Q: The target is a putative pre-16S rRNA nuclease from an unclassified Ferrovum, and the binder is an antibody Fv.

Target: MPEGTLLAFDYGLRFTGIAIGELALRTARPLETIETKNYSECLNLANMIVREWDPVLLVVGLPLDKEGNEQPLTEACRQFARDLESLTSIKSVLIDERYTSLEADLRMKERGLKVKDRMLTQHAEAAAIILQSYMESDVHE

Starting design: VH: EVQLQQSGAELVRAGSSVKMSCKASGYTFTSKEINWVKQRPGQGLEWIGYINPKRERGKYNEKFKGKTTLTVDKSSSTAYMQLRSLTSEDSAVYFCARPQDSYSAPAIGYWGQGTTLTVSS VL: DISMTQGTSSLSARLGDRVTISCRASQDIKDHLNWYQQKPDGTVSLLIYYTDNLHSGVPSRFSGSGSGTDYSLTISTLEQEDIATYFCQQYFQLPWTFGGGTKLEIK

Predicted starting complex, target first:
């Protein structure tokens, strides 16, 4: 089982959720949500967070519809993963994120978070679900 | 208030090693990475690498991996750079520096005064 | 490695002039560009980060612009204290690299 810290990203045009996990423990938790006005600002802030935590792998959610078809944001997430790998020199992988927003909302309701607080933390929870899905899949070595 | 105080000038023989220091004050040492930058006389700036004091890990410019080792001592809030197998090409001013307080960019906002290294044959 | 080219190594201008220093990257760096000033005594300071944001304490006469591969630093009204060498630096890809510098002198 590989060791080290993982970071996951739920990229969005305005909000990007970030989660952190430990591969050996197969656990993920929300870390934070960043709000940015443009793509380059998002890359820059994500890079700073990656440098702070020094992960061994980056995991980026890939939005697809229920049938697995491309959505408007799909190519942007692929580009985000490629550019973040360039910025950080840390391998990035894409993970199908279907249904992550609904699961994140349900998890926050179980914790009693208010509706407005769920909006602010929803993206980080979605990133945590993305990272958990990666660690539970057979994709890793 | 933030200060990076570097060790004094060094005159060393070719083939030897040198270890220079960068003492940080005015902020939480483990909160910011320490970068190292080389400037040869009359030339530009060259990024050597950085070290994350909290994690005690960093990234190196590949050109310098075999030449340099970056370390920290958390208890003294001091970063170190060791250069080995010195040649005349290593004669330069070496800066330590840390990022600005804003997390919006990894720009190097605070610089030490530099340590001049002269390598004699 | 991404190379950074400052096409002018030395520039002379008069007090009060508008001065522009150019920097070109060998590939698109997505605005991940900083500007540094090195005074004649060797002191290095950050001026501009992320293309066009002024570092704390930097006079408003300094500004940055550009995108893609082409970036500029502008001093709107040159002052005596602006005598220095100016370096651009990309941080889009490791290793981080600097331009060769542009030495600014008052004539």
């Amino acid at each position: 089982m590989p060791e080290g810290t993982l970071l996951a990203f739920d990229y969005g045009l305005r909000f990007t959720g970030i989660a952190i996990g430990e591969l050996a423990l197969r656990t993920a938790r929300p870390l934070e949500t960043i709000e940015t006005k443009n793509y380059s600002e998002c890359l820059n802030l994500a890079n700073m967070i990656v440098r702070e935590w020094d992960p061994v792998l980056l995991v980026v959610g890939l939005p697809l519809d229920k049938e697995g078809n491309e959505q408007p944001l799909t190519e942007a997430c692929r580009q985000f993963a490629r550019d973040l790998e360039s910025l950080t020199s840390i391998k990035s992988v894409l993970i199908d994120e279907r249904y992550t927003s609904l699961e994140a909302d349900l998890r926050m309701k179980e914790r009693g978070l208010k509706v407005k607080d769920r909006m602010l933390t929803q993206h980080a929870e979605a990133a945590a679900i993305i990272l958990q899905s990666y660690m539970e899949s057979d994709v890793h070595e | 208030e933030v200060q990076l105080q570097q060790s004094g000038a060094e005159l060393v023989r070719a083939g030897s090693s040198v270890k220079m220091s960068c003492k940080a004050s005015g902020y939480t040492f483990t909160s910011k990475e320490i970068n190292w930058v080389k400037q040869r006389p009359g030339q530009g700036l060259e990024w050597i690498g950085y070290i994350n004091p909290k994690r005690e890990r960093g990234k190196y410019n590949e050109k310098f991996k075999g030449k340099t080792t970056l370390t920290v001592d958390k208890s003294s809030s001091t970063a170190y750079m060791q250069l080995r197998s010195l040649t005349s090409e290593d004669s330069a001013v070496y800066f330590c520096a840390r990022p600005q307080d804003s997390y919006s960019a990894p720009a190097i906002g605070y610089w030490g005064q530099g340590t001049t290294l002269t390598v004699s044959s | 490695d991404i190379s950074m080219t400052q096409g002018t190594s030395s520039l002379s201008a008069r007090l009060g002039d508008r001065v522009t220093i150019s920097c070109r990257a060998s590939q698109d760096i997505k605005d991940h560009l900083n500007w540094y000033q090195q005074k004649p005594d060797g002191t290095v300071s950050l001026l501009i980060y992320y293309t066009d944001n002024l570092h704390s304490g930097v006079p408003s006469r300094f500004s940055g612009s550009g995108s893609g591969t082409d970036y500029s630093l502008t001093i709107s009204t040159l002052e005596q204290e602006d005598i220095a060498t100016y370096f651009c630096q990309q941080y889009f890809q490791l290793p981080w690299t600097f331009g060769g510098g542009t030495k600014l002198e008052i004539k």

How does this design sit on the target?

A: It lies across two helices. All structures and binding outcomes here are computed, with none measured in an assay. H: and L: mark the binder's heavy and light chains, target residues have no prefix, and numbering is sequential along each chain.

On one helix, R51 forms a salt bridge with H:E33 and lies against H:P106 and L:W96, while N44 hydrogen-bonds to L:Y91 and the backbone of H:S104. On the other, L:K30 pairs with D83, and L:F92 rests on D83 and L87. This design is the parent sequence until one improves on it.

Q: What does H:I108L+H:G109A do?

A: It is predicted to bind worse. Neither CDR-H3 residue has a steady target contact in the parent sequence, and the variant cannot be placed reliably, so contacts do not explain the loss.

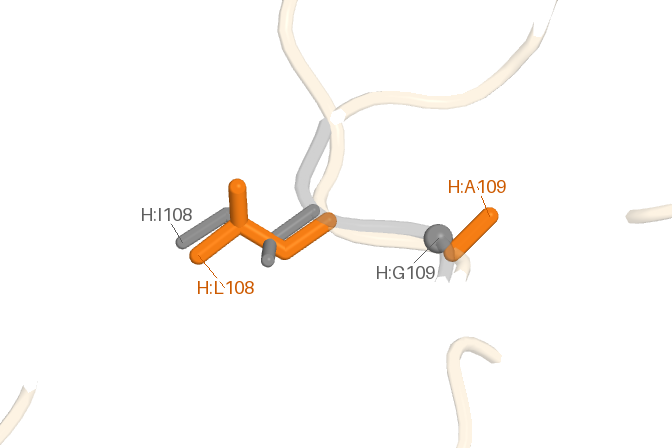
H:I108L+H:G109A is overlaid on the parent pose, with old side chains gray and new ones orange; target residues, blue in close-ups, are too distant to appear. Throughout, dashed lines are the polar contacts of just the one model drawn; only those that persist from model to model count as bonds in the text.

Q: And H:Y50R+H:P106T?

A: Predicted binding is far weaker, with no dependable pose. Originally H:Y50 grazes R51, and H:P106 sits against M48 and R51. The new arginine may repel R51, and threonine may loosen the loop, but their effects cannot be separated.

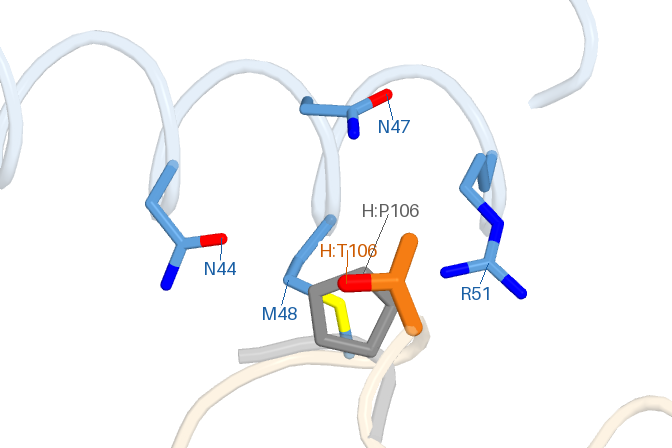
H:P106T is overlaid on the parent pose beside N44, N47, M48 and R51.

Q: How does H:R57K fare?

A: It is inferior by the score. The CDR-H2 arginine only brushes D54, and the lysine variant's placement is uncertain. Since the charge is unchanged, arginine's reach or shape may matter.

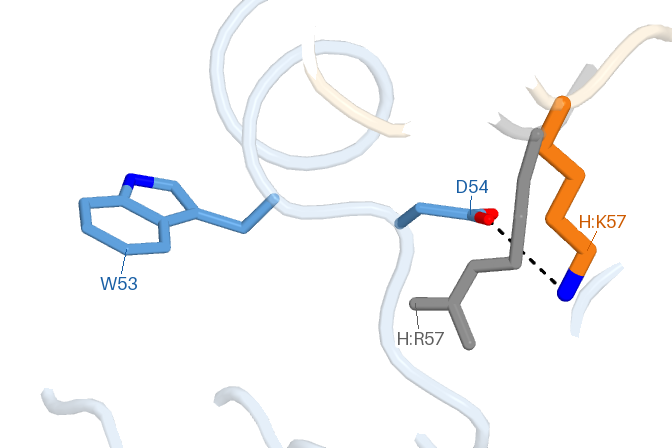
H:R57K is shown with W53 and D54.

Q: What about L:H32D+L:Q93K?

A: Predicted affinity is much lower. In the parent sequence, L:H32 lies against L43 and L87, and L:Q93 hydrogen-bonds to S86. No trustworthy pose emerges, though burying an aspartate beside two leucines is one plausible cost.

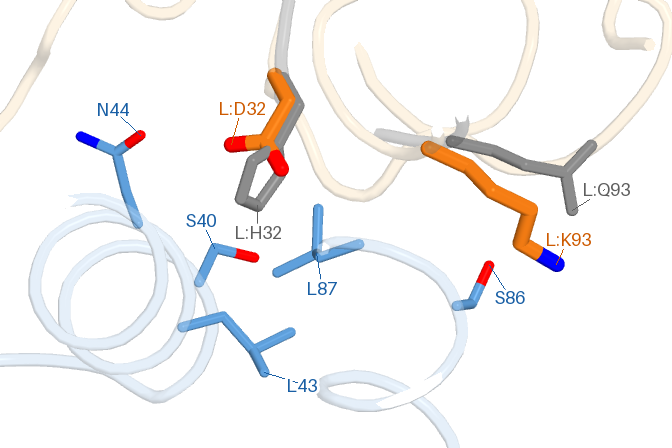
L:H32D+L:Q93K is overlaid on the parent pose near S40, L43, N44, S86 and L87.

Q: What happens with H:R55Y+L:L94W?

A: It is predicted to bind far worse. The original residues rest on W53 and S89, respectively. The aromatic replacements may fit poorly, but without a reliable pose that remains a guess.

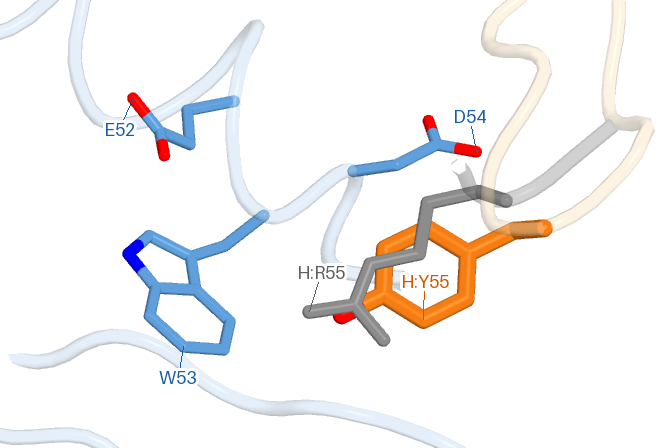
H:R55Y appears beside E52, W53 and D54.

Q: And H:R57V+L:F92L?

A: It is far inferior by the score, so the starting design remains the parent sequence. The mutations shorten the side chain near D54 and remove the ring lying on D83 and L87. The new pose is uncertain, and neither mutation can take the blame alone.

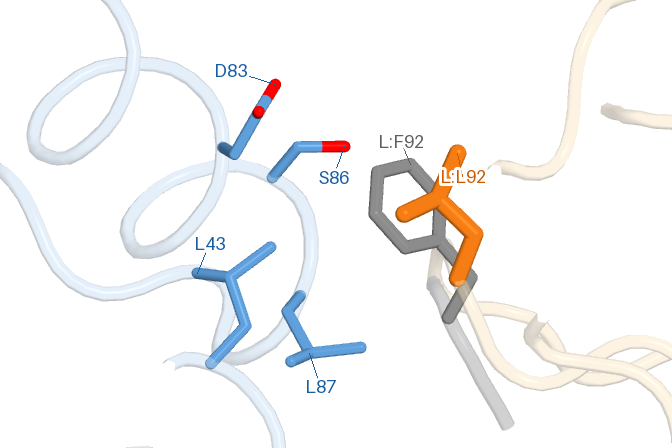
L:F92L is shown with L43, D83, S86 and L87.

Q: What comes of H:A105S+L:W96E?

A: It is predicted to bind better and becomes the parent sequence. Where tryptophan leaned on R51, L:E96 forms a salt bridge, giving that arginine a second acidic partner. H:S105, like the alanine, only skims M48. L:H32 gains a hydrogen bond to N44, while those from L:Y50 to S40 and L:Q93 to S86 disappear. The salt bridge is the likeliest cause, although it is not tested alone.

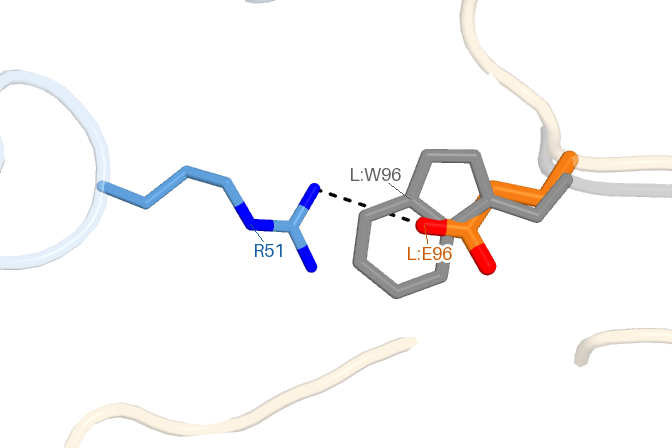
L:W96E is shown next to R51.

Q: What does H:P53V do?

A: Predicted affinity is higher, and the mutation is carried forward. Neither residue at this CDR-H2 position holds a target contact. Elsewhere, L:K30 meets Y39 and L:Y50 regains the S40 backbone, while the hydrogen bonds from H:N52 to E52 and L:H32 to N44 go. Any benefit seems indirect, perhaps from a less constrained loop.

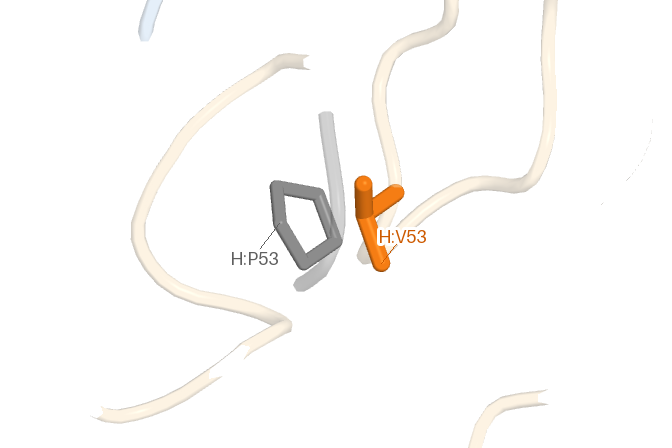
H:P53V is shown with no target residue close enough to draw.

Q: How about H:Y103F+L:F92L?

A: Predicted binding is about the same, so the parent sequence stays. Either ring at H:103 just grazes L45 and M48. L:L92 loses the phenylalanine's packing and backbone hydrogen bonds, and L:K30 loses its bridge to D83. The contacts do not explain why this costs so little.

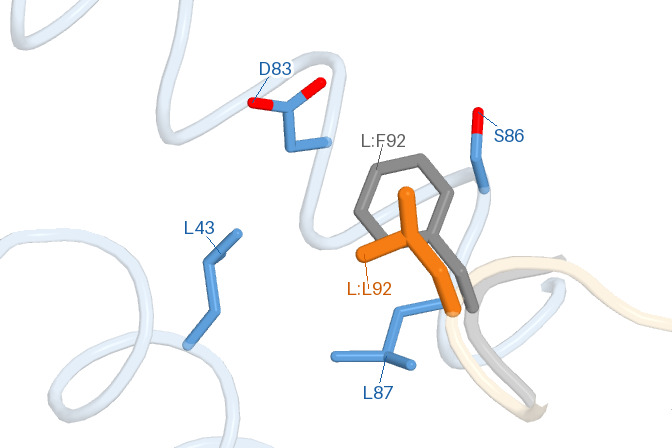
L:F92L appears among L43, D83, S86 and L87.

Q: And H:Y103F+L:D31M?

A: It is roughly level by the score and is not kept. H:F103 again skims L45 and M48, while L:M31 gives up a faint contact with S40. N44 trades a hydrogen bond with H:S104 for one with L:H32, which may balance out.

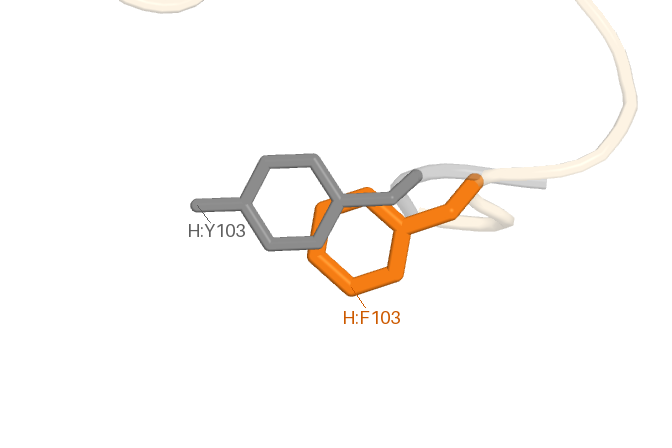
H:Y103F is shown with no target residue in drawing range.

Q: What about H:Y103P+L:Y91F?

A: Predicted affinity is essentially unchanged, and the parent sequence stands. Proline keeps the light touch on L45 and M48. Lacking the hydroxyl, L:F91 loses the hydrogen bond to N44 and merely brushes L87. That bond may be dispensable, or offset by H:N52 regaining the E52 backbone.

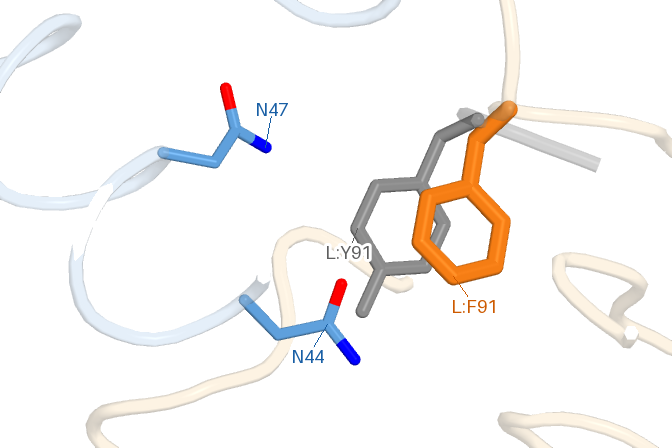
L:Y91F is shown with N44 and N47.

Q: How does H:N52W+H:S104F fare?

A: Predicted binding is much weaker. Both rings add contacts: H:W52 presses on E52 and D54, where asparagine only grazed R51 and D54, and H:F104 reaches E41 and L45 while keeping its backbone bond to N44. However, L:K30 loses its bridge to D83. Covering acidic residues with rings may cost more in lost hydration than the packing returns.

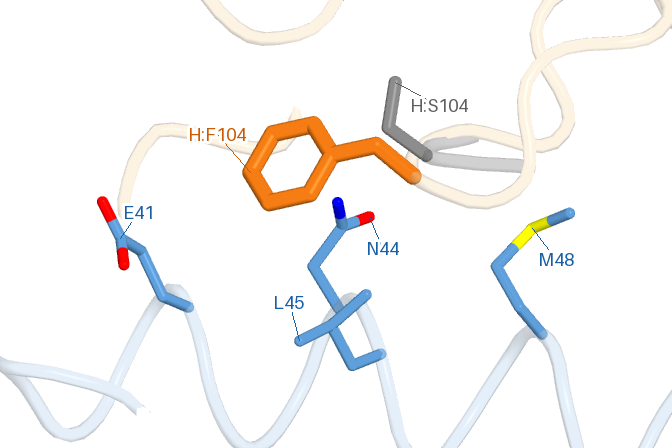
H:S104F appears with E41, N44, L45 and M48.

Q: What does H:E33Y+H:K59F give?

A: Its predicted affinity is far lower. H:Y33 still touches and hydrogen-bonds to R51, but the salt bridge is gone, and H:P106 loses its hold on R51. H:F59 lies on D54, whereas lysine skimmed T88, S89 and I90. Losing a charged partner for R51 probably contributes.

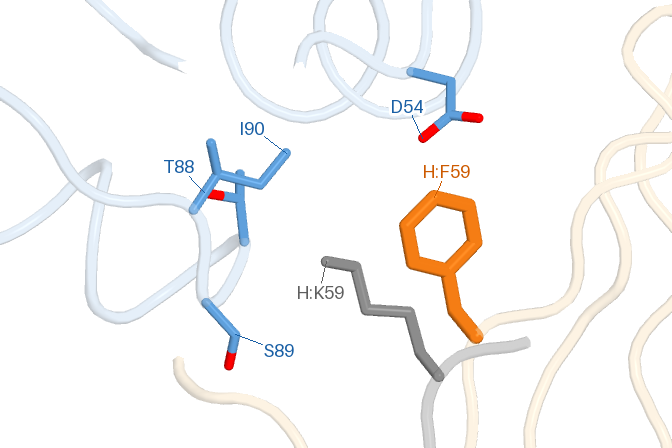
H:K59F is shown with D54, T88, S89 and I90.

Q: And H:P106F+L:L94N?

A: It is predicted to bind much worse. H:F106 keeps M48 and R51 and adds N47. L:N94 hydrogen-bonds to S89, replacing leucine's packing on T88 and S89 and its backbone bond to S86. Proline's rigidity, leucine's nonpolar surface or both may be missed.

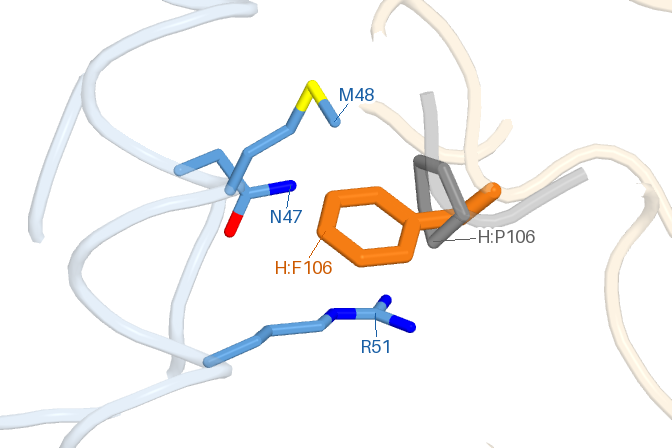
H:P106F appears beside N47, M48 and R51.

Q: What happens with H:Y103R+L:K30L?

A: It is superior by the score and becomes the parent sequence. Where tyrosine only skimmed L45 and M48, H:R103 forms a salt bridge with the target's E32. L:L30 keeps the contacts with Y39 and S40 but cannot pair with D83. The new bridge may outweigh the lost one, though neither mutation is isolated.

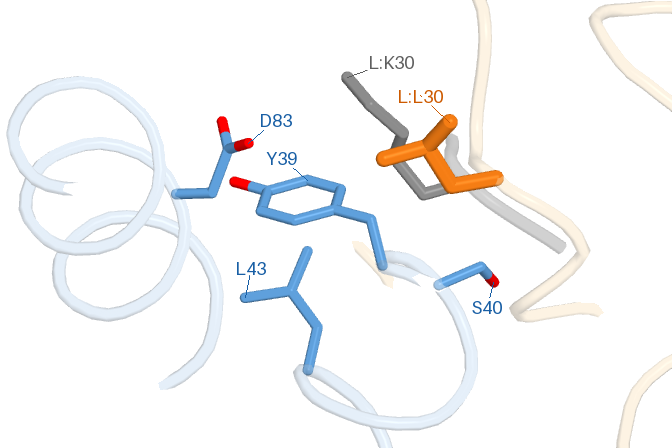
L:K30L is shown with Y39, S40, L43 and D83.

Q: What about H:Q100I+L:L30K?

A: Predicted binding is stronger, and both mutations are kept. The restored lysine pairs with D83 again, in place of leucine's contacts with Y39 and S40. Neither residue at H:100 steadily touches the target. H:R103 leaves E32 for L45, while H:R55 and H:R57 settle against W53 and D54. The gain could come from the D83 bridge, a reshaped CDR-H3 or both.

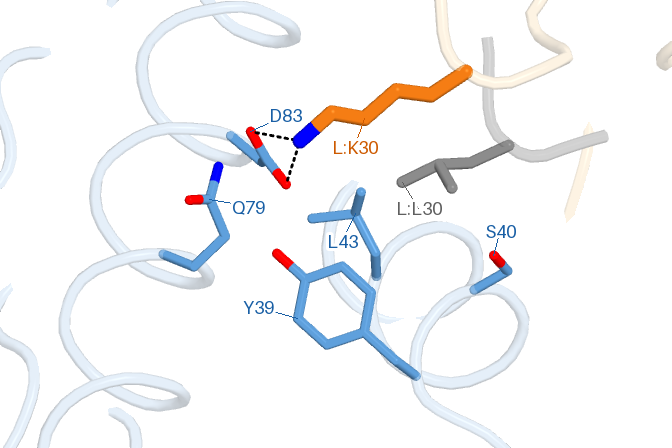
L:L30K appears with Y39, S40, L43, Q79 and D83.

Q: And H:K59V+L:H32Y?

A: It is predicted to bind about equally well and is not adopted. Valine loses lysine's hydrogen bond to the T88 backbone. L:Y32 keeps histidine's bond to N44 and contact with L87, and adds packing against N44, so gains and losses may cancel.

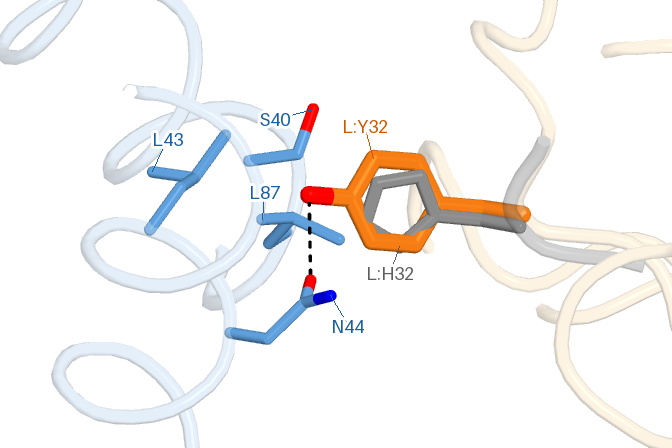
L:H32Y is shown with S40, L43, N44 and L87.

Q: Which design is best overall?

A: The one carrying H:P53V+H:Q100I+H:Y103R+H:A105S+L:W96E. It is predicted to bind far better than the start, with a confidently modelled interface.

Final design: VH: EVQLQQSGAELVRAGSSVKMSCKASGYTFTSKEINWVKQRPGQGLEWIGYINVKRERGKYNEKFKGKTTLTVDKSSSTAYMQLRSLTSEDSAVYFCARPIDSRSSPAIGYWGQGTTLTVSS VL: DISMTQGTSSLSARLGDRVTISCRASQDIKDHLNWYQQKPDGTVSLLIYYTDNLHSGVPSRFSGSGSGTDYSLTISTLEQEDIATYFCQQYFQLPETFGGGTKLEIK

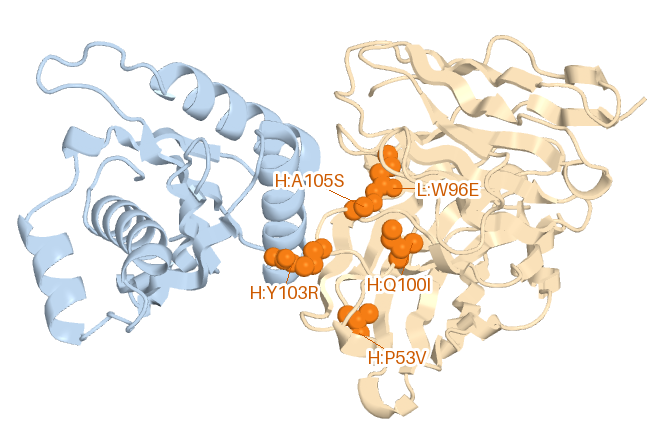
The final complex has the target pale blue, the binder pale orange and the side chains that differ from the start as orange spheres.

Q: What does this target want from a binder?

A: The predictions favor two acidic partners for R51, at H:33 and L:96, with a compact proline at H:106 against M48 and R51. They also favor basic residues facing the target's acids: arginine at H:57 for D54 and, less strictly, lysine at L:30 for D83. At L:32, histidine or tyrosine can hydrogen-bond to N44 while covering L87. Nonpolar side chains at L:92 and L:94 suit the stretch from S86 to S89. H:103 accepts varied side chains, and loop positions without contacts, such as H:53, can still matter.

Most warnings come from paired mutations and are therefore tentative. The predictions disfavor removing an acid or adding a positive charge beside R51, placing an acid against L43 and L87, and putting bulky rings at H:52, H:55, H:59, H:104, H:106 or L:94, even where they add contacts.